# Point mutations in a minibinder against a TIGR04076 family protein

Target, a TIGR04076 family protein: MRGLSIAMTSKNDCVGQAPRKVVARVINQKGYCAIGHKVGDVIEFDHFGVKGDICINALFTMLPVVYAMMHNSYFPWAEDQCKELHACPDPNNPVVFELDRSELMELKASG

Starting binder: GLSDAEEEALVKPPVKLMIKATKLFAKYVKSMPNDGYKSKVLFLKNVAARTKKQIMALKAAIKANPNLAKYFKKLLKAQKKLYKVLKKKIAAQ

Modelled complex:
Amino acid sequence: MRGLSIAMTSKNDCVGQAPRKVVARVINQKGYCAIGHKVGDVIEFDHFGVKGDICINALFTMLPVVYAMMHNSYFPWAEDQCKELHACPDPNNPVVFELDRSELMELKASG
Amino acid sequence: GLSDAEEEALVKPPVKLMIKATKLFAKYVKSMPNDGYKSKVLFLKNVAARTKKQIMALKAAIKANPNLAKYFKKLLKAQKKLYKVLKKKIAAQ
């Protein structure tokens, strides 16, 4: 990079290197969430663990997308390859997560 | 980064667990009564929509990862079966 780091933000910067960390952040919530999710909650995924609390139904329905995001997958439906939206399947309390793969996974589990 | 073998070792066990979970959930869906309760039907429709997105994402992952494709293909197969089970159950309500 010849000094253009800010201008070099690209929607495809997140495809080409793997594995990536995926960070899920609650960005929208309607109604009452029984497990207590709030806007701003963060859940972090890598191959070594999950940090944060997450509804089991949200987790079950999100994991294959998370693994695809970790592993260099190009999503032709997405303009920004760094981000995907995922909604919890709960009919009464749909929590919306923004999944972000901007960071590479750290390679040491204990470090 | 990781070698192909190291990446494979990280992906294989959790993908096998996701396949088992997918199959168990499909059995659970099959066992649900066909009583038409609104919240159940909406839940099933939401899961079907998420499963369709999971199928699309797995196809992308297979294309991107020749070394992992055999594991993602097995999960894709299980997810396609779940999607068919969900559509059938929804239609029966």

All structures were predicted and all binding outcomes inferred from them; nothing was measured.

(1) N65H gave a far looser predicted binder than the starting design, which served as the initial reference. The binder's loop residue N65 had rested against target H71 and hydrogen-bonded to its backbone. The variant could not be placed reliably on the target, so a poor fit of the larger ring is only a possible explanation.

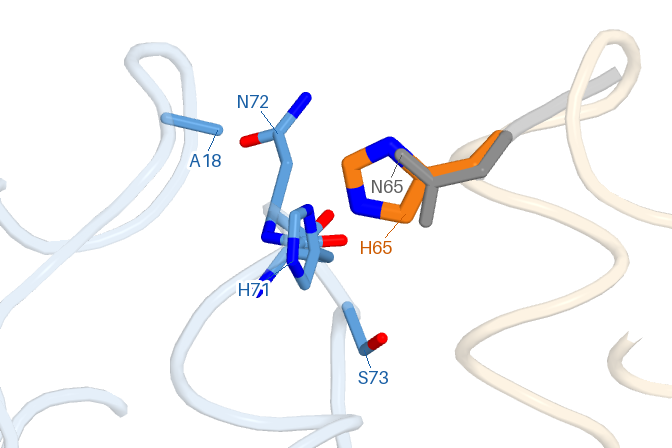
N65H overlaid on the reference pose near target H71, N72 and S73, with the old side chain gray, the new one orange and target residues blue. Throughout, dashed lines are the polar contacts of just the one model drawn; the discussion ignores those that don't recur across predictions.

(2) In silico, the L10A variant's affinity improved, and it became the reference. Alanine kept leucine's contact from helix 1 to target H47, suggesting that a small side chain suffices beside this loop. Binder E7 lost its hydrogen bond and packing with target H71, so the contacts did not explain the gain.

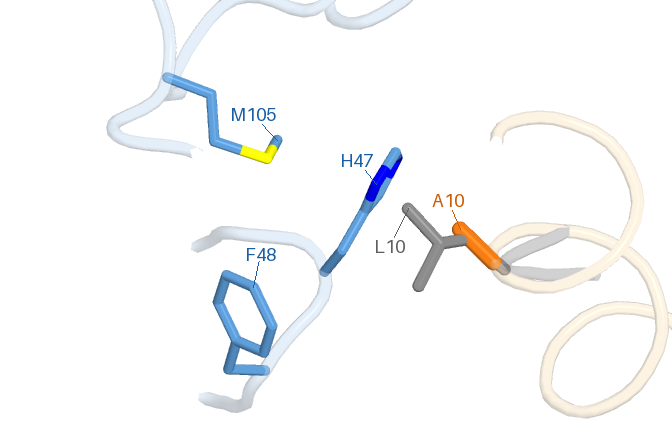
L10A beside target H47, F48 and M105.

(3) P14L weakened predicted binding. Proline in helix 1 had lain against target Y67, which leucine only grazed. Binder E7 regained target H71 and binder M18 reached target F60, but this apparently did not make up for the fit of the compact proline against the aromatic ring.

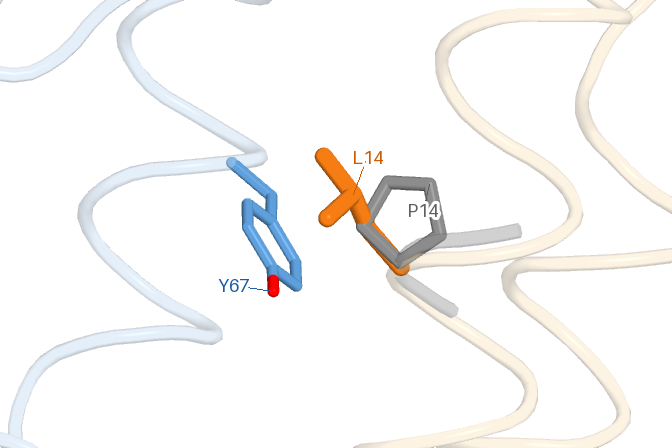
P14L beside target Y67.

(4) Q54D produced a tighter predicted binder, making L10A+Q54D the reference. Glutamine in helix 2 had touched target T61 and P64, whereas aspartate kept only P64. Binder F72 gained contact with target H71, and binder L75 lost target P64. The shorter side chain may have let the binder settle better against the target helix.

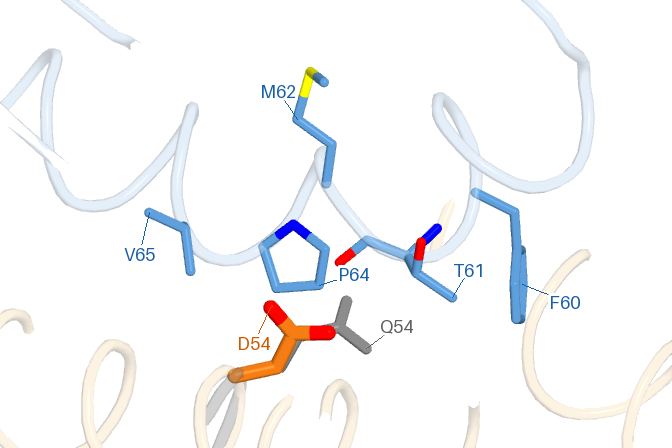
Q54D with target T61, P64 and V65.

(5) The N65S variant's computed affinity fell far below that of the reference. Serine preserved the hydrogen bond to the backbone of target H71 but no longer packed against that residue, and binder A21 lost target F60. The hydrogen bond alone therefore seemed insufficient without asparagine's shape.

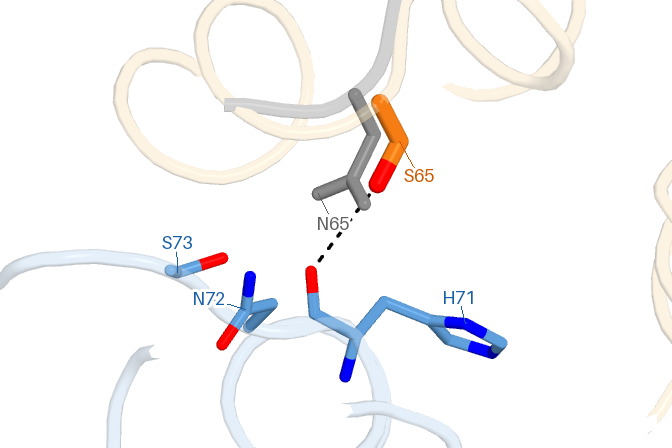
N65S near target H71, N72 and S73.

(6) A60S greatly weakened modelled binding. Alanine in helix 2 had sat against target F75; serine instead met S73 and Y74, hydrogen-bonding to the Y74 backbone. Binder R50 gained contacts, including a salt bridge to target E84, while binder F43, A57 and L58 lost target P91, V65 and P64, respectively. The hydroxyl may have shifted the helix at the expense of nonpolar packing.

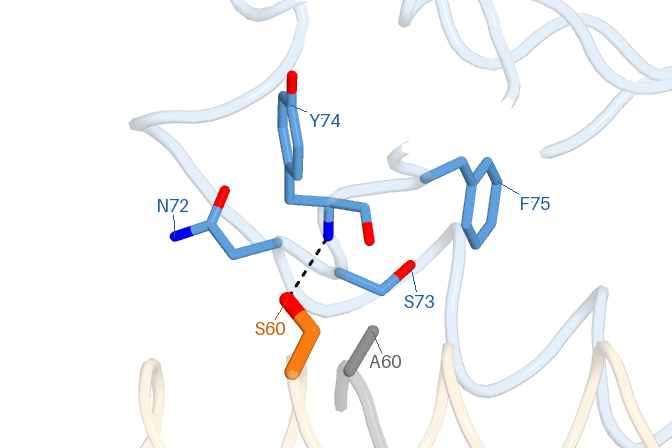
A60S beside target S73, Y74 and F75.

(7) F43M yielded a much looser predicted binder than the reference. Phenylalanine in helix 2 had contacted target N57, P89 and P91, and the variant had no dependable binding arrangement. Aromatic rings stack well on prolines, a fit that flexible methionine probably could not reproduce.

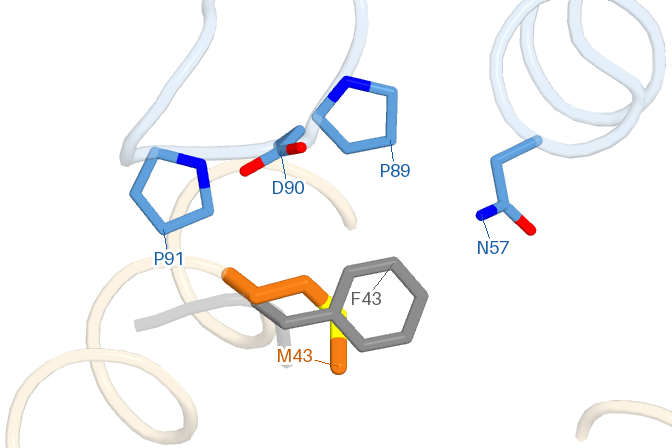
F43M with target N57, P89 and P91.

(8) The L58F variant's affinity declined sharply in silico. The new ring on helix 2 kept leucine's contact with target P64 and added Y67 and A68. However, binder F43 lost target N57 and P91, and the salt bridge to target E84 passed from binder K53 to R50. The added bulk probably displaced the rest of the helix.

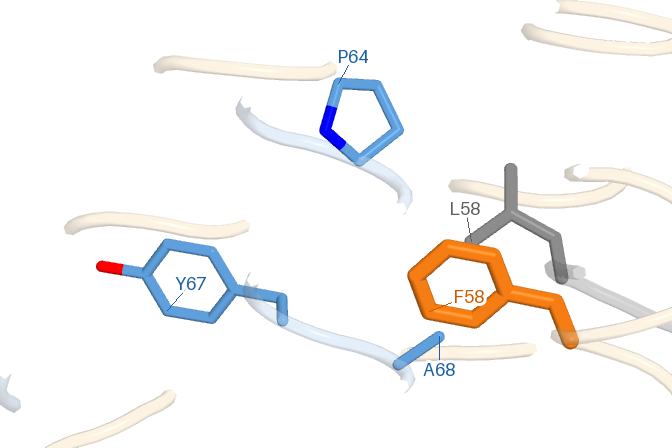
L58F against target P64, Y67 and A68.

(9) L82I was predicted to weaken binding. Leucine in helix 3 had reached target F60, but isoleucine made no lasting target contact, and binder A21 also lost F60. Because the side chains are equal in size and similarly nonpolar, branching closer to the backbone was a plausible cause.

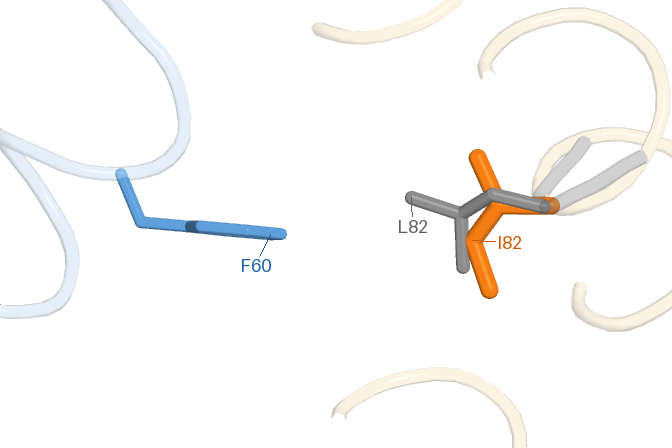
L82I near target F60.

(10) L82K resulted in a far looser modelled binder than the reference. Lysine only brushed target F60, binder F43 lost target P91, and binder K53 lost its salt bridge to target E84. A charged side chain appeared to be a poor substitute for leucine beside this aromatic residue.

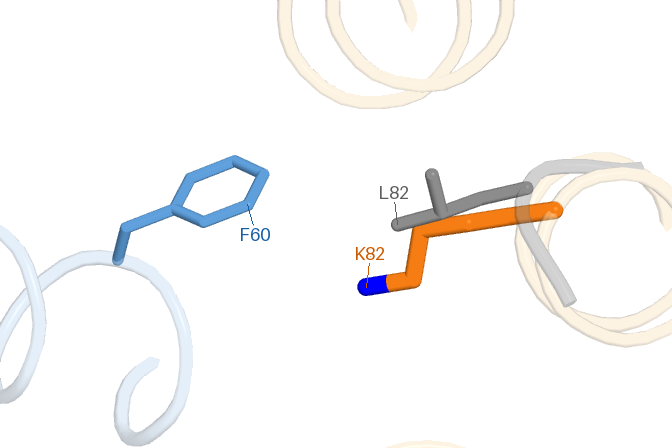
L82K near target F60.

(11) The F25I variant's predicted affinity dropped steeply. Like phenylalanine, isoleucine at this helix 1 position packed against target F60, so the contacts did not account for the drop. The broad aromatic face may have covered F60 or supported the binder's fold better.

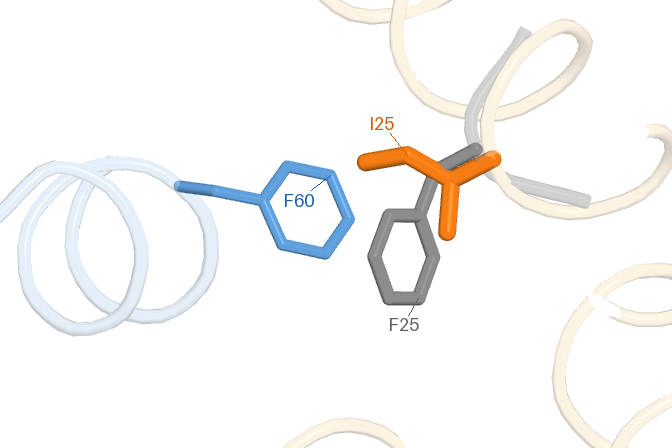
F25I against target F60.

(12) E6D left predicted binding essentially unchanged and was not retained. Neither acidic side chain engaged the target consistently from this helix 1 position. Binder F72 lost its contact with target H71 at no evident cost.

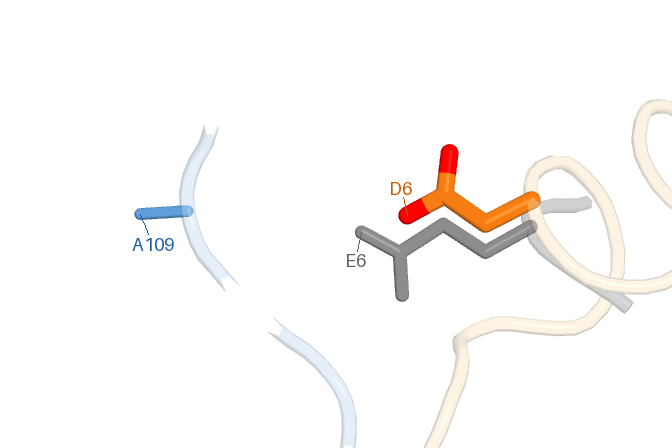
E6D with target A109.

(13) A57K made the binder far looser than the reference in the prediction. Alanine in helix 2 had nestled against target V65 and F75, and no reliable complex emerged with lysine. This nonpolar site probably had little room for a long, charged side chain.

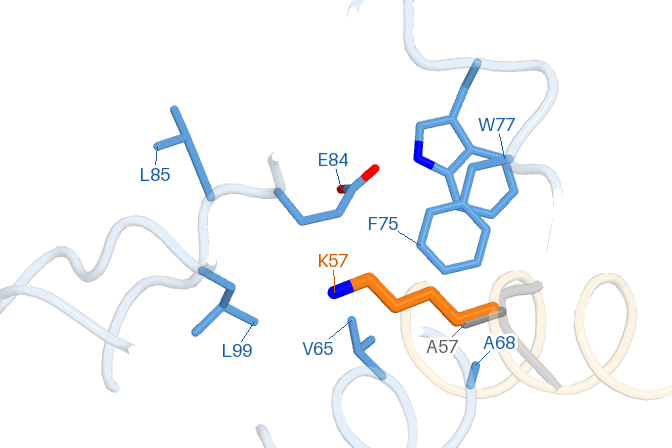
A57K overlaid on the reference pose among target V65, A68, F75 and W77.

(14) The F72L variant's computed affinity declined greatly. Phenylalanine in helix 3 had leaned on target Y67 and H71, whereas leucine held no stable contact with the target. Shorter reach may have contributed, but the H71 contact had been dispensable in E6D, so the ring may have mattered more for Y67 or for the binder's own core.

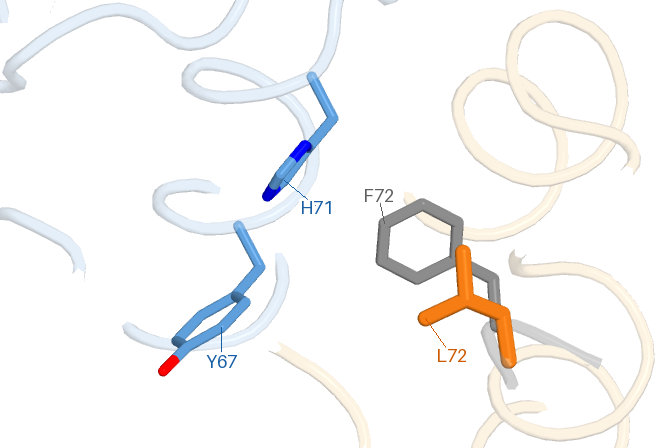
F72L near target Y67 and H71.

(15) R50D strengthened predicted binding, and L10A+R50D+Q54D became the reference. Arginine in helix 2 had spanned target T61, H86 and A87, with a hydrogen bond to the A87 backbone. Aspartate gave up A87, stayed against T61 and H86, and formed a hydrogen bond to T61. Binder L75 regained target P64, while binder F72 lost target H71. A short hydrogen-bond acceptor appeared to suit the threonine and its surroundings.

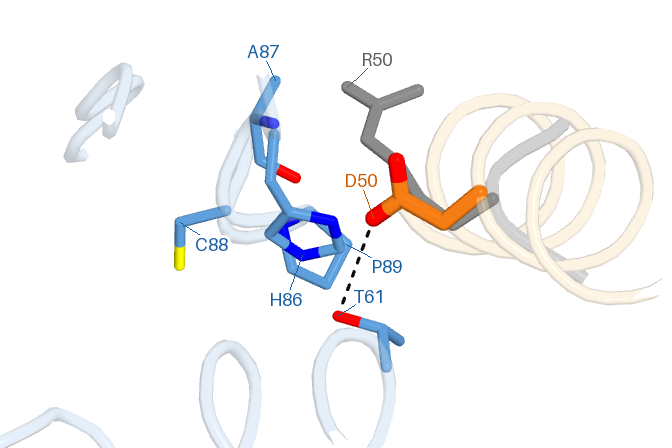
R50D with target T61, H86 and A87.

(16) D50K gave a looser predicted binder than the new reference. Lysine lay along target T61, H86 and A87, much as arginine had, but lacked the hydrogen bond to T61, and binder L75 again lost target P64. This supported a preference for aspartate over long basic residues, without separating charge from length.

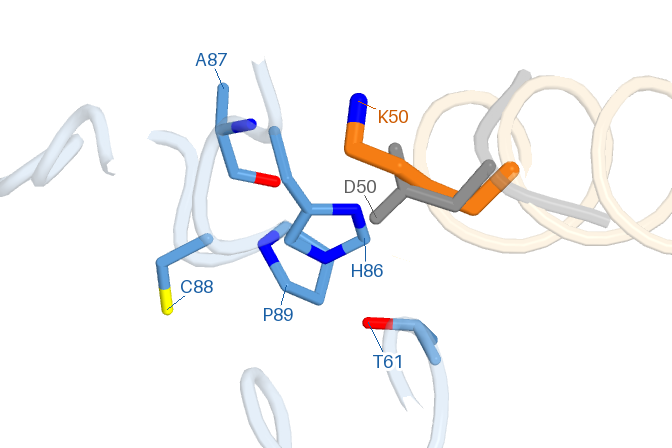
D50K with target T61, H86 and A87.

(17) In silico, the K38E variant's affinity was on par with the reference, and the mutation was not kept. Neither residue at this helix 2 position made persistent contact with the target, which probably explained why the charge reversal was tolerated.

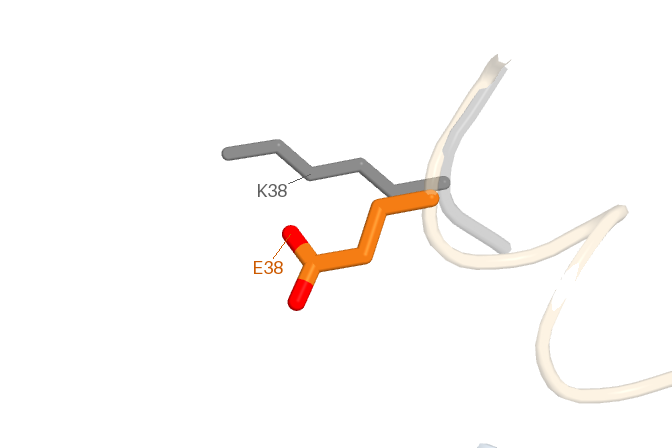
K38E, with no target residue close enough to be drawn.

(18) F43Y left modelled binding about the same and was not carried forward. Tyrosine stayed against target P89 and P91 and replaced the packing on N57 with a hydrogen bond. Together with F43M, this suggested that the aromatic ring was the important feature and that the hydroxyl brought no net benefit.

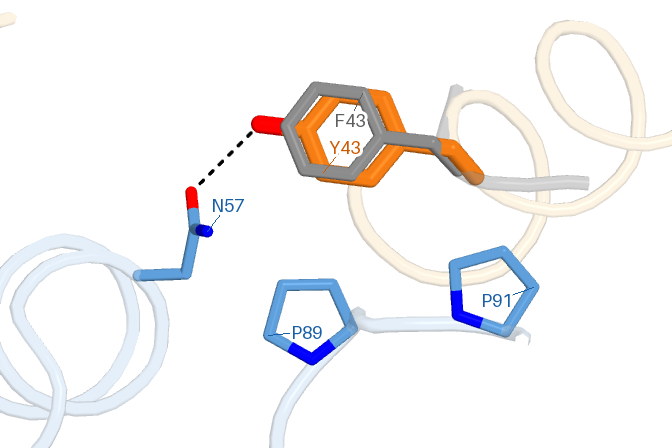
F43Y with target N57, P89 and P91.

The best design overall was L10A+R50D+Q54D, which was predicted to bind far better than the starting design and had a confidently modelled interface. In that complex, binder D54 also hydrogen-bonded to the backbone of target V65, and binder E7 again engaged target H71.

Final binder: GLSDAEEEAAVKPPVKLMIKATKLFAKYVKSMPNDGYKSKVLFLKNVAADTKKDIMALKAAIKANPNLAKYFKKLLKAQKKLYKVLKKKIAAQ

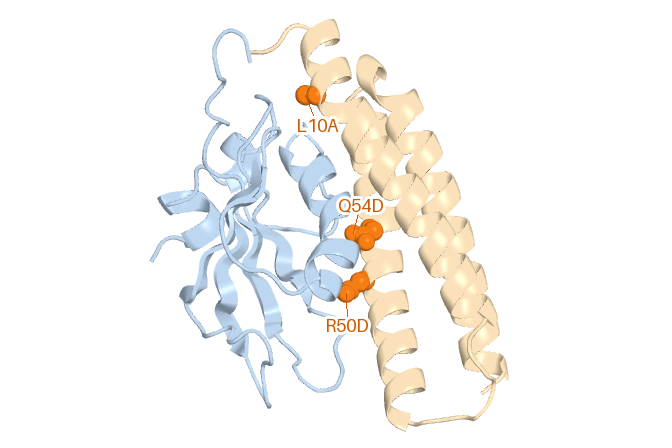
The whole final complex, with the target pale blue, the binder pale orange and the side chains changed by L10A+R50D+Q54D as orange spheres.

For this target, the predictions favored closely fitted nonpolar packing combined with short polar side chains. Binder helix 2 carried much of the interface. It did best with an aromatic ring at position 43 against target P89 and P91, aspartates at 50 and 54 beside target T61 and P64, alanines at 57 and 60 against target F75, and leucine at 58 on target P64. In helix 1, the preferred residues were alanine at 10 by target H47, proline at 14 on target Y67 and phenylalanine at 25 on target F60. Asparagine at loop position 65 supplied both packing and a hydrogen bond at target H71. In helix 3, binder F72 and L82 outperformed their replacements, although neither held a steady target contact in the final complex.

The predictions disfavored added bulk or polarity at binder positions 57, 58 and 60, loss of the aromatic rings at 25, 43 and 72, and long basic side chains at 50 and 82. Substitutions at the noncontacting positions 6 and 38 made little difference. New local contacts did not improve predicted binding when packing elsewhere along helix 2 was lost with them.